# Reading a minibinder's interface with a phage tail protein

A lone tryptophan marks one end of the binding site on this Lactobacillaceae phage tail protein. From there, the site follows a helix and spreads onto neighbouring hydrophobic patches. All structures and outcomes described here are computed predictions, not laboratory measurements.

Target sequence: MSVKISAKQELGVTKLFEVKESNKNIRATWELQKMMTKLSIVQETVGDSPADFEKVIDTMLDVQTKTINYIVNTLGLDDKQAAKVDEMEFNDTMTFAVRISSELLHIEAQPADEKETGLED

Starting 90-residue minibinder: SRFHFFRLPAPVLIFNFQFIKHLKENITDEEFKELFGDDDDEFSYTIEELLPELVKILVKMMSSKEVSDDEKKQIRDFLKENGYGHFLNQ

The two are predicted to dock like this:
């Protein structure tokens, strides 16, 4: 099985990326989401010591690298597309990865807002 | 907290909740502990502890001036849809 994922908003391409629901892709998705969840909690529970600050920064840098790699590898991006991901603001990169994860796992991330779009489809 | 400049976007936190809720429906507490608690540190939350912590973070963001109106709308919609609408008592 596979899912077709749009990256028009993020990469400016009209093609849909066909992504296999393989054990490899699902495992990569779980590992990334585990790491993001841990970051969410660590950020709210650590103290204000220099050691705690360094731990948060190191975790954030690791999350940034793994998030970019996840997007590139999961969508099978070429070098130009990978460079576009590397140029994104980090929060936009994380949001992109979360949407990919939600589509692969079939977990709805947030409610659909259909009334404001006037969507005909 | 002095780490507020590392704030995660609301869509990420909302998905963290949905992901953990999905795990709660599909794995045992022992499997969860192996997945989340085995690895590197003192992360020792159970699923039952983790979901309320994520909700607390989202509720805290509703009072932050650093959180955009769009993000607050997303959080508000999330809280209402998931049975936490009582936190929006204004």
């Amino acid at each position: 099985m596979s899912v077709k994922i749009s990256a028009k908003q993020e990469l400016g391409v009209t093609k849909l990326f066909e992504v296999k629901e393989s054990n490899k892709n699902i495992r990569a998705t779980w590992e990334l989401q585990k790491m993001m969840t841990k970051l969410s909690i660590v950020q709210e529970t650590v103290g204000d010591s220099p050691a705690d600050f360094e731990k948060v920064i190191d975790t954030m840098l690791d999350v940034q690298t793994k998030t970019i790699n996840y997007i590139v590898n999961t969508l099978g991006l070429d070098d130009k597309q990978a460079a576009k991901v590397d140029e994104m603001e980090f929060n936009d990169t994380m949001t992109f990865a979360v949407r990919i994860s939600s589509e692969l796992l079939h977990i709805e991330a947030q409610p659909a807002d259909e009334k404001e779009t006037g969507l005909e489809d | 907290s002095r780490f507020h400049f590392f704030r995660l976007p609301a869509p990420v936190l909302i998905f963290n909740f949905q992901f953990i809720k999905h795990l709660k429906e599909n794995i045992t507490d022992e499997e969860f502990k192996e997945l989340f608690g085995d690895d590197d540190d003192e992360f020792s939350y159970t699923i039952e502890e983790l979901l309320p912590e994520l909700v607390k973070i989202l509720v805290k963001m509703m009072s932050s001036k650093e959180v955009s109106d769009d993000e607050k709308k997303q959080i508000r919609d999330f809280l209402k849809e998931n049975g936490y609408g009582h936190f929006l008592n204004q």

Each trial makes several changes to the template, meaning the best binder so far. Changes always refer to the binder, and target residues are marked as such.

## The first helix and its neighbours

Trial 1 is F5W/F15T/F36E. Phe5 has no steady contact, Phe15 sits in a pocket of target Gln33, Val98, Ser101, Ser102, Ile107 and Ala109, and Phe36 rests on target Lys34 and Thr37. Predicted binding is unchanged, so the template stays. Thr15 keeps target Val98 and Ala109 and hydrogen-bonds to the backbone of target Gln110, while Glu36 approaches the like-charged target Glu31. New contacts around target Gln110 may offset the lost packing.

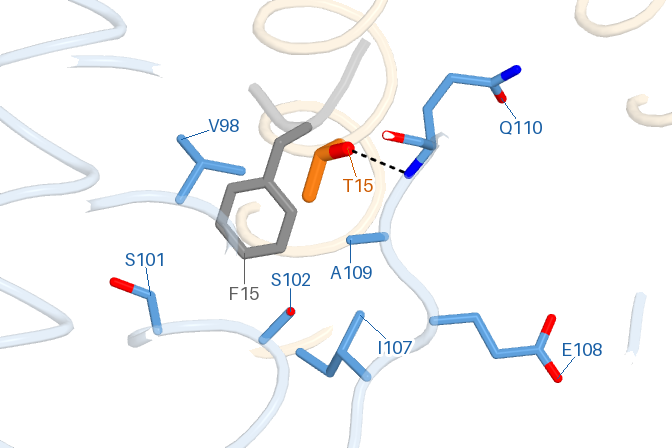
F15T beside target Val98, Ala109 and Gln110, with the old side chain gray, the new one orange and target residues blue. Here and below, any dashes link polar atoms that lie close in one sampled model; the description keeps to bonds found in a majority of the models.

Trial 2, R2V/L13R/I20F, replaces residues that respectively graze target Asp48 and pack against target Ser40 and Thr37. There is no clear predicted gain or loss. Arg13 hydrogen-bonds to target Gln43 and Phe20 stays on target Thr37, but binder Phe6 loses several hydrophobic partners, possibly cancelling any benefit.

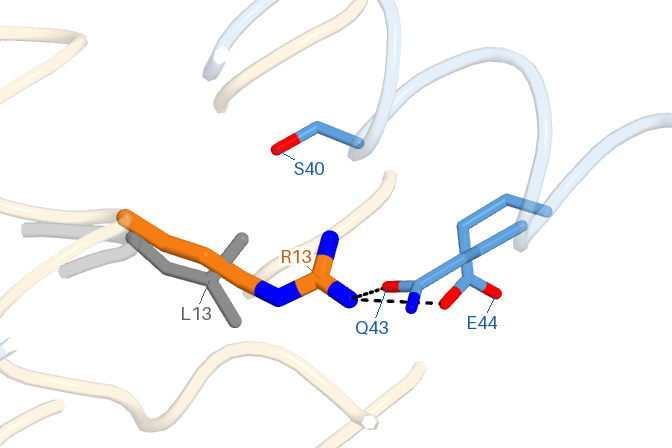
L13R with target Ser40, Gln43 and Glu44.

Trial 3 is F15V/F19L/F36L/L54F. Besides Phe15 and Phe36, it alters Phe19, which touches target Trp30, Gln33 and Leu105, and Leu54, which skims target Ser40 and Ile41. The result is a large predicted loss. Val15 reaches only target Val98 and Ala109, and Leu19 leaves target Trp30 and Leu105. Removing three rings together probably costs more than Phe54 recovers on target Thr37.

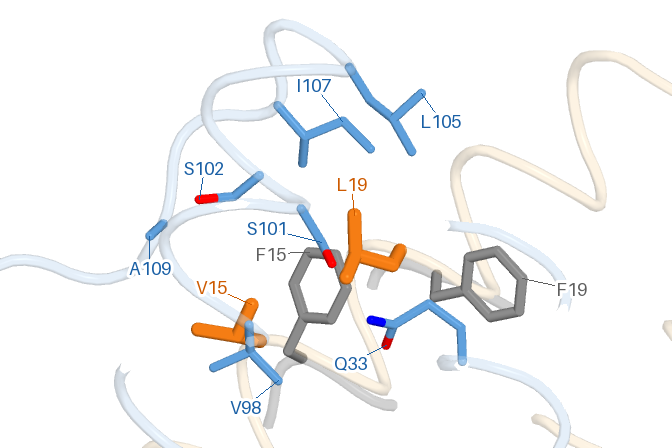
F15V and F19L among target Gln33, Val98, Leu105 and Ile107.

In trial 4, F6L/L13I/N16Q, the original Phe6 lies against target Phe53, Val56, Ile57 and Met60, while Leu13 and Asn16 both meet target Ser40. Predicted binding is improved, and this becomes the template. Leu6 retains target Met60 and a backbone hydrogen bond to target Gln43, while Ile13 makes little contact. Gln16 keeps the hydrogen bond to target Ser40 and adds one to the backbone of target Met36. Its extra reach plausibly helps, though its effect is not isolated.

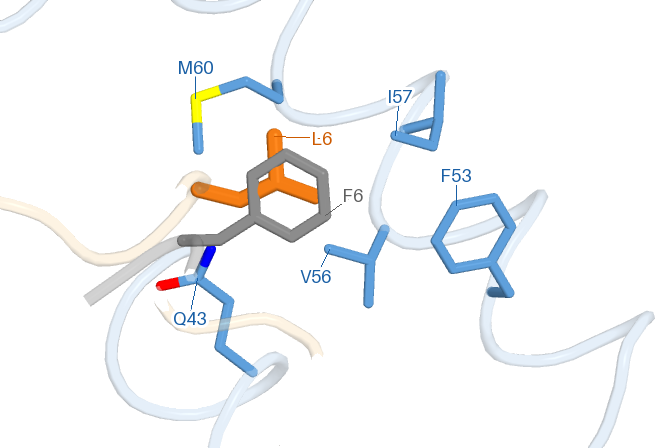
F6L near target Gln43, Phe53, Val56, Ile57 and Met60.

Trial 5 is F3Y/F5D/Q18K. Phe3 rests on target Phe53, Phe5 brushes it, and Gln18 skirts target Ile107 through Ala109. Predicted binding holds level. Lys18 hydrogen-bonds to the backbone of target Glu108, but Tyr3 and Asp5 have no steady partners and binder Arg2 loses its hydrogen bonds, so the effects may cancel.

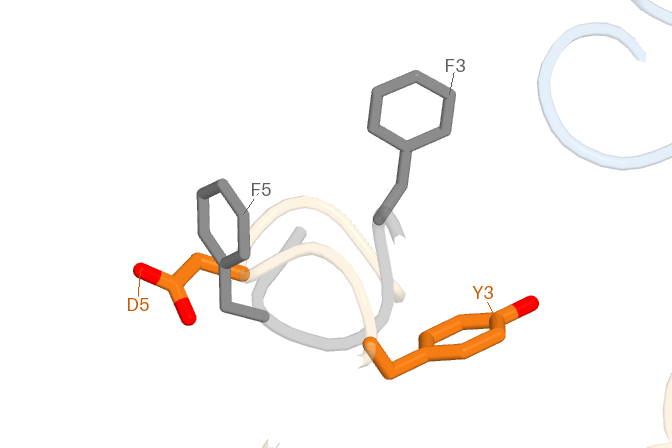
F3Y and F5D, with the old binder overlaid on the new pose and no target residue close enough to draw.

## The tryptophan and its helix

Trial 6 is Q18K/I27M/L35F. Gln18 skirts the same target loop, Ile27 hardly reaches target Trp30, and Leu35 packs against that tryptophan. This design is expected to be a stronger binder, and all three changes carry forward. Met27 now meets target Trp30, Phe35 spreads across target Arg27, Trp30, Glu31 and Lys34, and Lys18 engages target Ile107 and the Glu108 backbone. Fuller coverage of the indole ring and a better-held loop could both contribute.

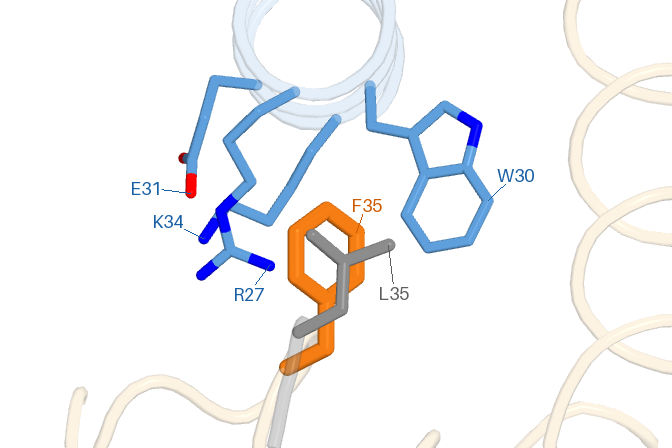
L35F beside target Arg27, Trp30, Glu31 and Lys34.

Trial 7 is F3L/L23M/F35H/F43A. Phe3 touches target Phe53 and Val56, Leu23 and Phe35 meet target Trp30, and Phe43 covers target Lys38 and Ile41. Predicted binding is sharply reduced. Leu3 and Met23 keep their partners, but His35 covers less surface and Ala43 loses contact, making those two the likelier causes.

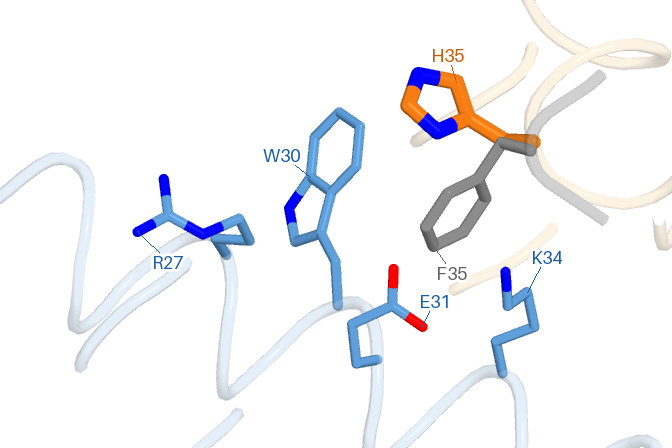
F35H with target Arg27, Trp30, Glu31 and Lys34.

Trial 8, L50I/D70K/K73Q, alters Leu50, which sits on target Thr37 and Ile41, and two residues without steady contacts. Predicted binding is unchanged. Ile50 packs more loosely and Lys70 hydrogen-bonds to the backbone of target Ala112, effects that may be small or offsetting.

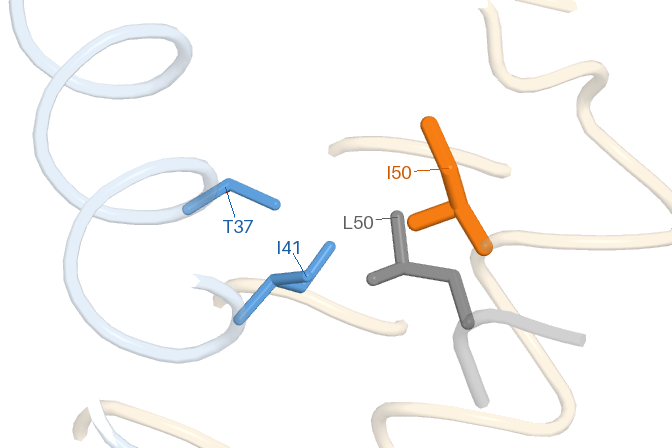
L50I next to target Thr37 and Ile41.

Trial 9 is F15E/F36Y/E42R/Y45K. Phe15 fills its pocket, Phe36 lies on the target helix, Glu42 forms a salt bridge with target Lys55, and Tyr45 touches target Ile41. A much weaker binder is expected. Glu15 hydrogen-bonds to target Ser102 but sheds most packing, Tyr36 keeps only target Lys34, Arg42 faces a like charge, and Lys45 disengages. Charge in a partly hydrophobic pocket is probably one of several penalties.

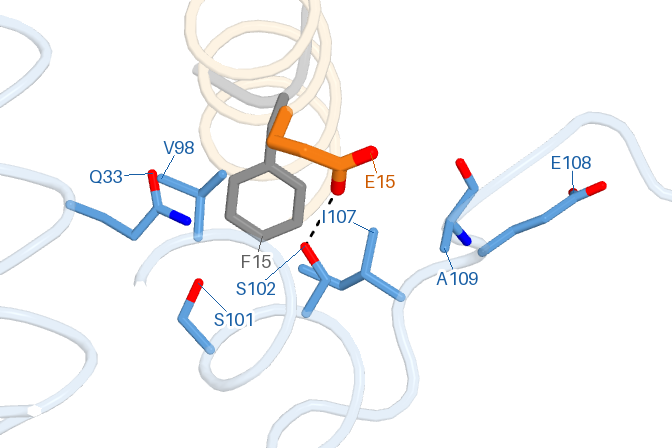
F15E among target Val98, Ser101, Ser102 and Ile107.

## The pocket and the charged rim

Trial 10 is S1H/F15M/K18R/D40E. Ser1 and Asp40 graze target Gln43 and Lys38 respectively, while Phe15 and Lys18 share target Ile107. Predicted binding is reduced. Met15 keeps much of the pocket but misses target Gln33, Arg18 lacks the bond to the target Glu108 backbone, and His1 and Glu40 have no steady partners. A looser hold around the pocket may be responsible.

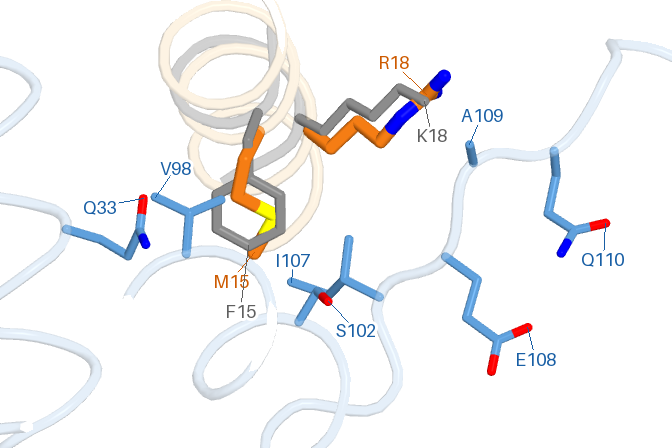
F15M and K18R near target Gln33, Val98, Ile107 and Glu108.

In trial 11, D38E/L50I/D70K, Asp38 starts out paired with target Lys34 and Lys38, Leu50 is on target Thr37 and Ile41, and Asp70 is free. Predicted binding stays about the same. Glu38 keeps only the bridge to target Lys34 and nears target Glu31, while Ile50 again loosens. New contacts from binder Arg2 and Glu53 may compensate.

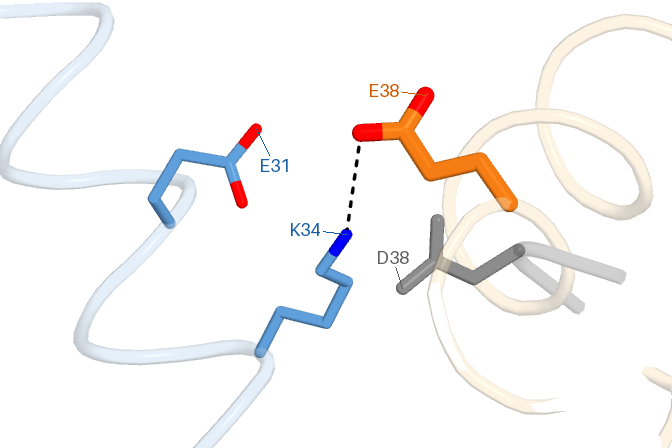
D38E beside target Glu31 and Lys34, with the old binder overlaid on the new pose.

Trial 12, F15Q/Q16N/F43Y/L50Y, replaces the pocket phenylalanine, the glutamine bonded to target Met36 and Ser40, and two residues on target Ile41. The predicted loss is large. Gln15 trades most packing for a hydrogen bond to target Ser102, Asn16 loses the backbone bond, and Tyr43 shifts to target Val42 and Thr45. Tyr50 keeps its partners, so the other three look more suspect.

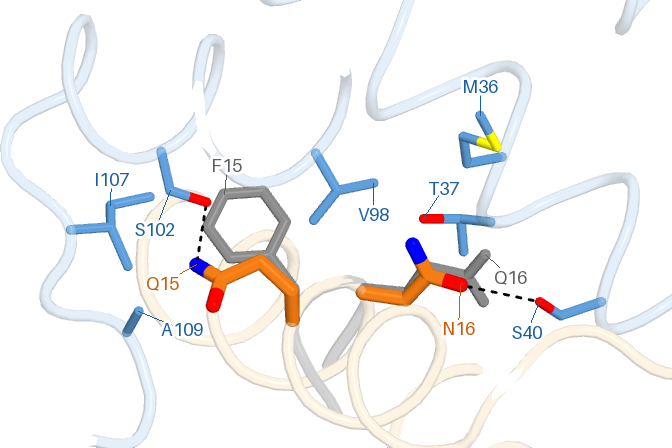
F15Q and Q16N with target Met36, Ser40, Val98 and Ser102.

Trial 13 is F19L/L54E/K60Q. Phe19 spans target Trp30, Gln33 and Leu105, Leu54 skims target Thr37 and Ile41, and Lys60 pairs with target Glu44. Predicted binding is greatly reduced. Leu19 again misses target Leu105, and Gln60 cannot form the salt bridge. Glu54 gains no firm partner and might also disturb the binder's own packing.

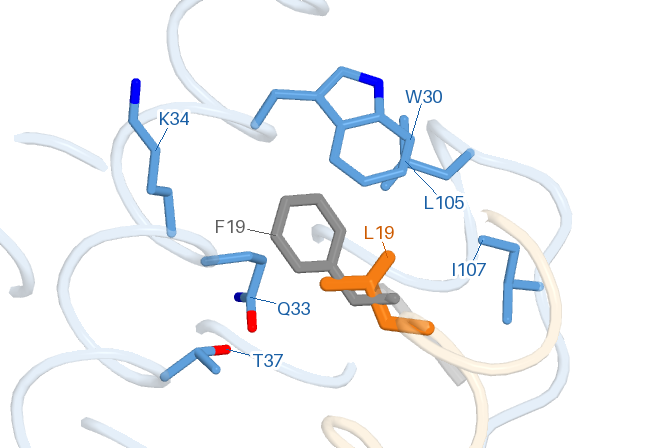
F19L near target Trp30, Gln33 and Leu105.

Trial 14 is V12K/K18R/F36Y/K60P. The outgoing residues contact, in order, target Met94 and Val98, Ile107 and Glu108, Lys34 and Thr37, and Glu44. This is expected to be a far weaker binder. Lys12 adds a hydrogen bond to target Thr95, but Arg18 and Tyr36 lose theirs. Pro60 removes the salt bridge and probably disrupts its own helix.

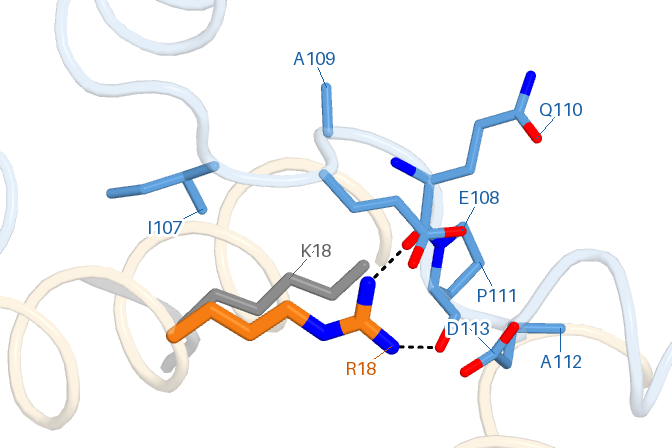
K18R along the target stretch from Ile107 to Asp113.

## The N-terminal loop and the helical face

Trial 15 is L8F/L23Y/K80F/E81D. Leu8 nestles among target Leu39, Phe90 and Met94, Leu23 meets target Trp30, and the other two make little or no contact. The outcome is a predicted loss. Phe8 actually touches more residues, adding target Met36, Ser40 and Val63, and Tyr23 keeps its partner. However, binder Lys18 releases the target loop, so the added bulk may shift the overall fit.

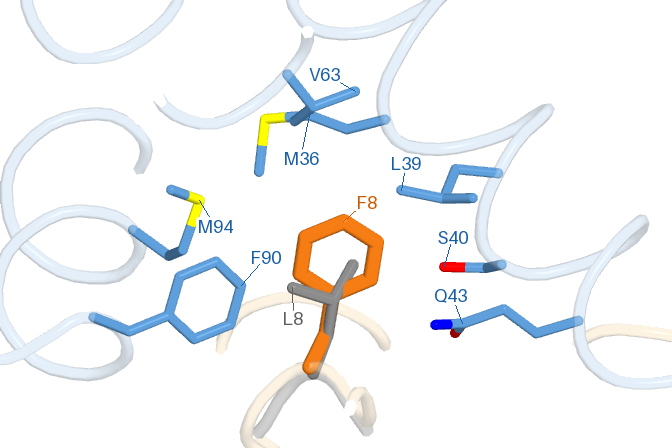
L8F among target Met36, Leu39, Val63, Phe90 and Met94.

Trial 16 is F3Y/H22M/K80R. Phe3 contacts target Phe53 and Val56, His22 contacts target Leu105 and Ile107, and Lys80 is free. Predicted binding is unchanged. Tyr3 keeps target Phe53, and Met22 exchanges target Leu105 for Trp30, apparently an even trade.

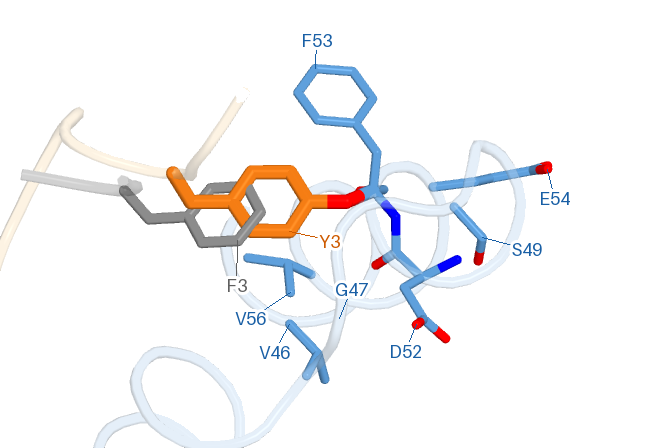
F3Y near target Ser49, Phe53 and Val56.

Trial 17, F3Y/S44D/E53L/D70K, alters Phe3 on that same patch, the unengaged Ser44 and Asp70, and Glu53, which only brushes target Ile41. It brings a predicted gain and becomes the template. Leu53 and binder Phe36 now pack against target Ile41, and binder Lys56 pairs with target Glu44. Leucine plausibly suits this hydrophobic spot better than a carboxylate. F3Y and D70K also appear in neutral trials, but Asp44 could contribute despite having no steady contact.

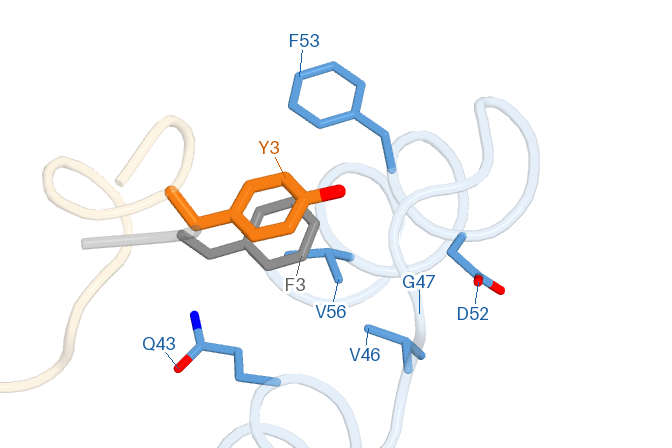
F3Y with target Gln43, Val46, Phe53 and Val56.

Trial 18 is Y3I/F15V/F35Q, replacing the rings on target Phe53, in the pocket and on target Trp30. Predicted binding is steeply reduced. Ile3 keeps its partner, but Val15 loses target Gln33, Ser101 and Ile107, and Gln35 retains only its backbone hydrogen bond. Uncovering two patches at once is the likely cost.

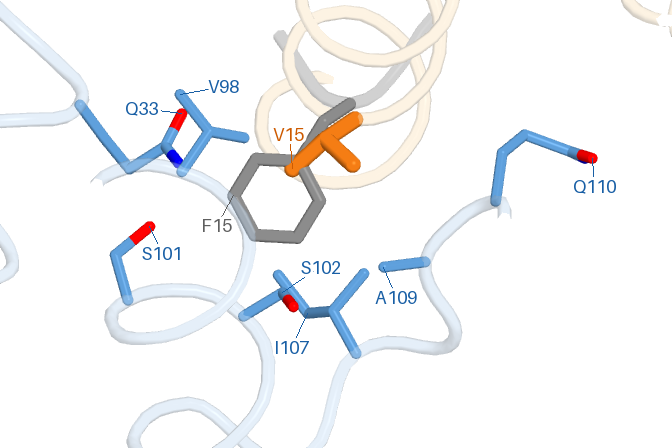
F15V among target Gln33, Val98, Ser102 and Ile107.

Trial 19 is V12N/F15Y/Q16L/K60R. Val12 and Phe15 share target Val98, Gln16 bonds to target Met36 and Ser40, and Lys60 pairs with target Glu44. A weaker binder is expected. Tyr15 adds hydrogen bonds to target Ser101 and Ser102, and Arg60 keeps the salt bridge. Leu16, however, loses glutamine's hydrogen bonds, and Asn12 gives up target Met94 while bonding to Thr95. Those losses may outweigh the new polar contacts.

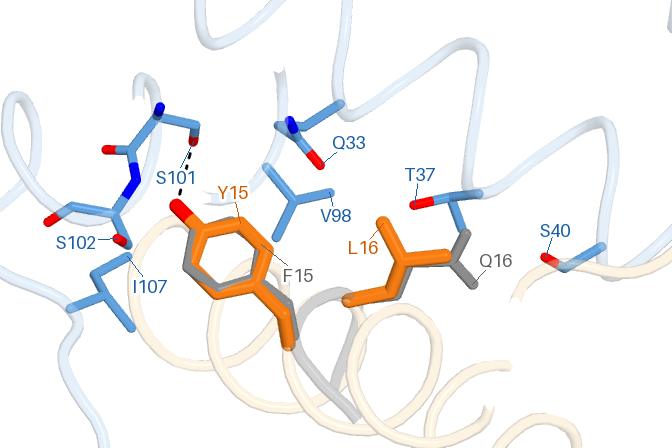
F15Y and Q16L with target Thr37, Ser40, Ser101 and Ser102.

## The whole interface

The best design comes from trial 17 and shows a large predicted gain over the start. It carries F6L/L13I/N16Q, Q18K/I27M/L35F and F3Y/S44D/E53L/D70K.

Final sequence: SRYHFLRLPAPVIIFQFKFIKHLKENMTDEEFKEFFGDDDDEFDYTIEELLPLLVKILVKMMSSKEVSDKEKKQIRDFLKENGYGHFLNQ

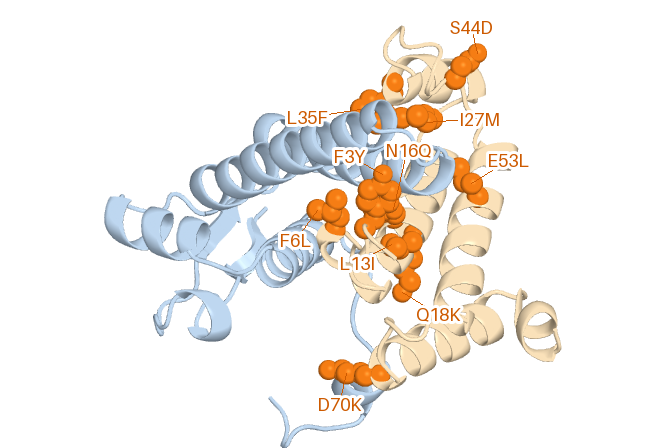
The final complex, with the target pale blue, the binder pale orange and side chains that differ from the start as orange spheres.

The predictions favor broad hydrophobic coverage, although grouped changes leave individual contributions uncertain. Binder Phe19, Leu23, Met27 and Phe35 surround target Trp30, while binder Phe36, Phe43, Tyr45, Leu50 and Leu53 cover target Ile41. Modest aliphatic side chains at binder positions 8 and 12 suit the patch around target Met94. Phenylalanine is the best-supported choice at binder position 15: every trial replacing it gives a predicted loss except the one with threonine, which finds a backbone hydrogen bond.

Around that packing, the predictions favor polar residues long enough to reach specific partners: Gln16 for target Met36 and Ser40, Lys18 for the target Glu108 backbone, and a positive charge at position 60 for target Glu44. Binder positions 3 and 70 appear more tolerant. The predictions argue against shrinking several interface rings together, putting charge in the pocket or proline in a contact helix, and giving up established packing or hydrogen bonds merely to add contacts elsewhere.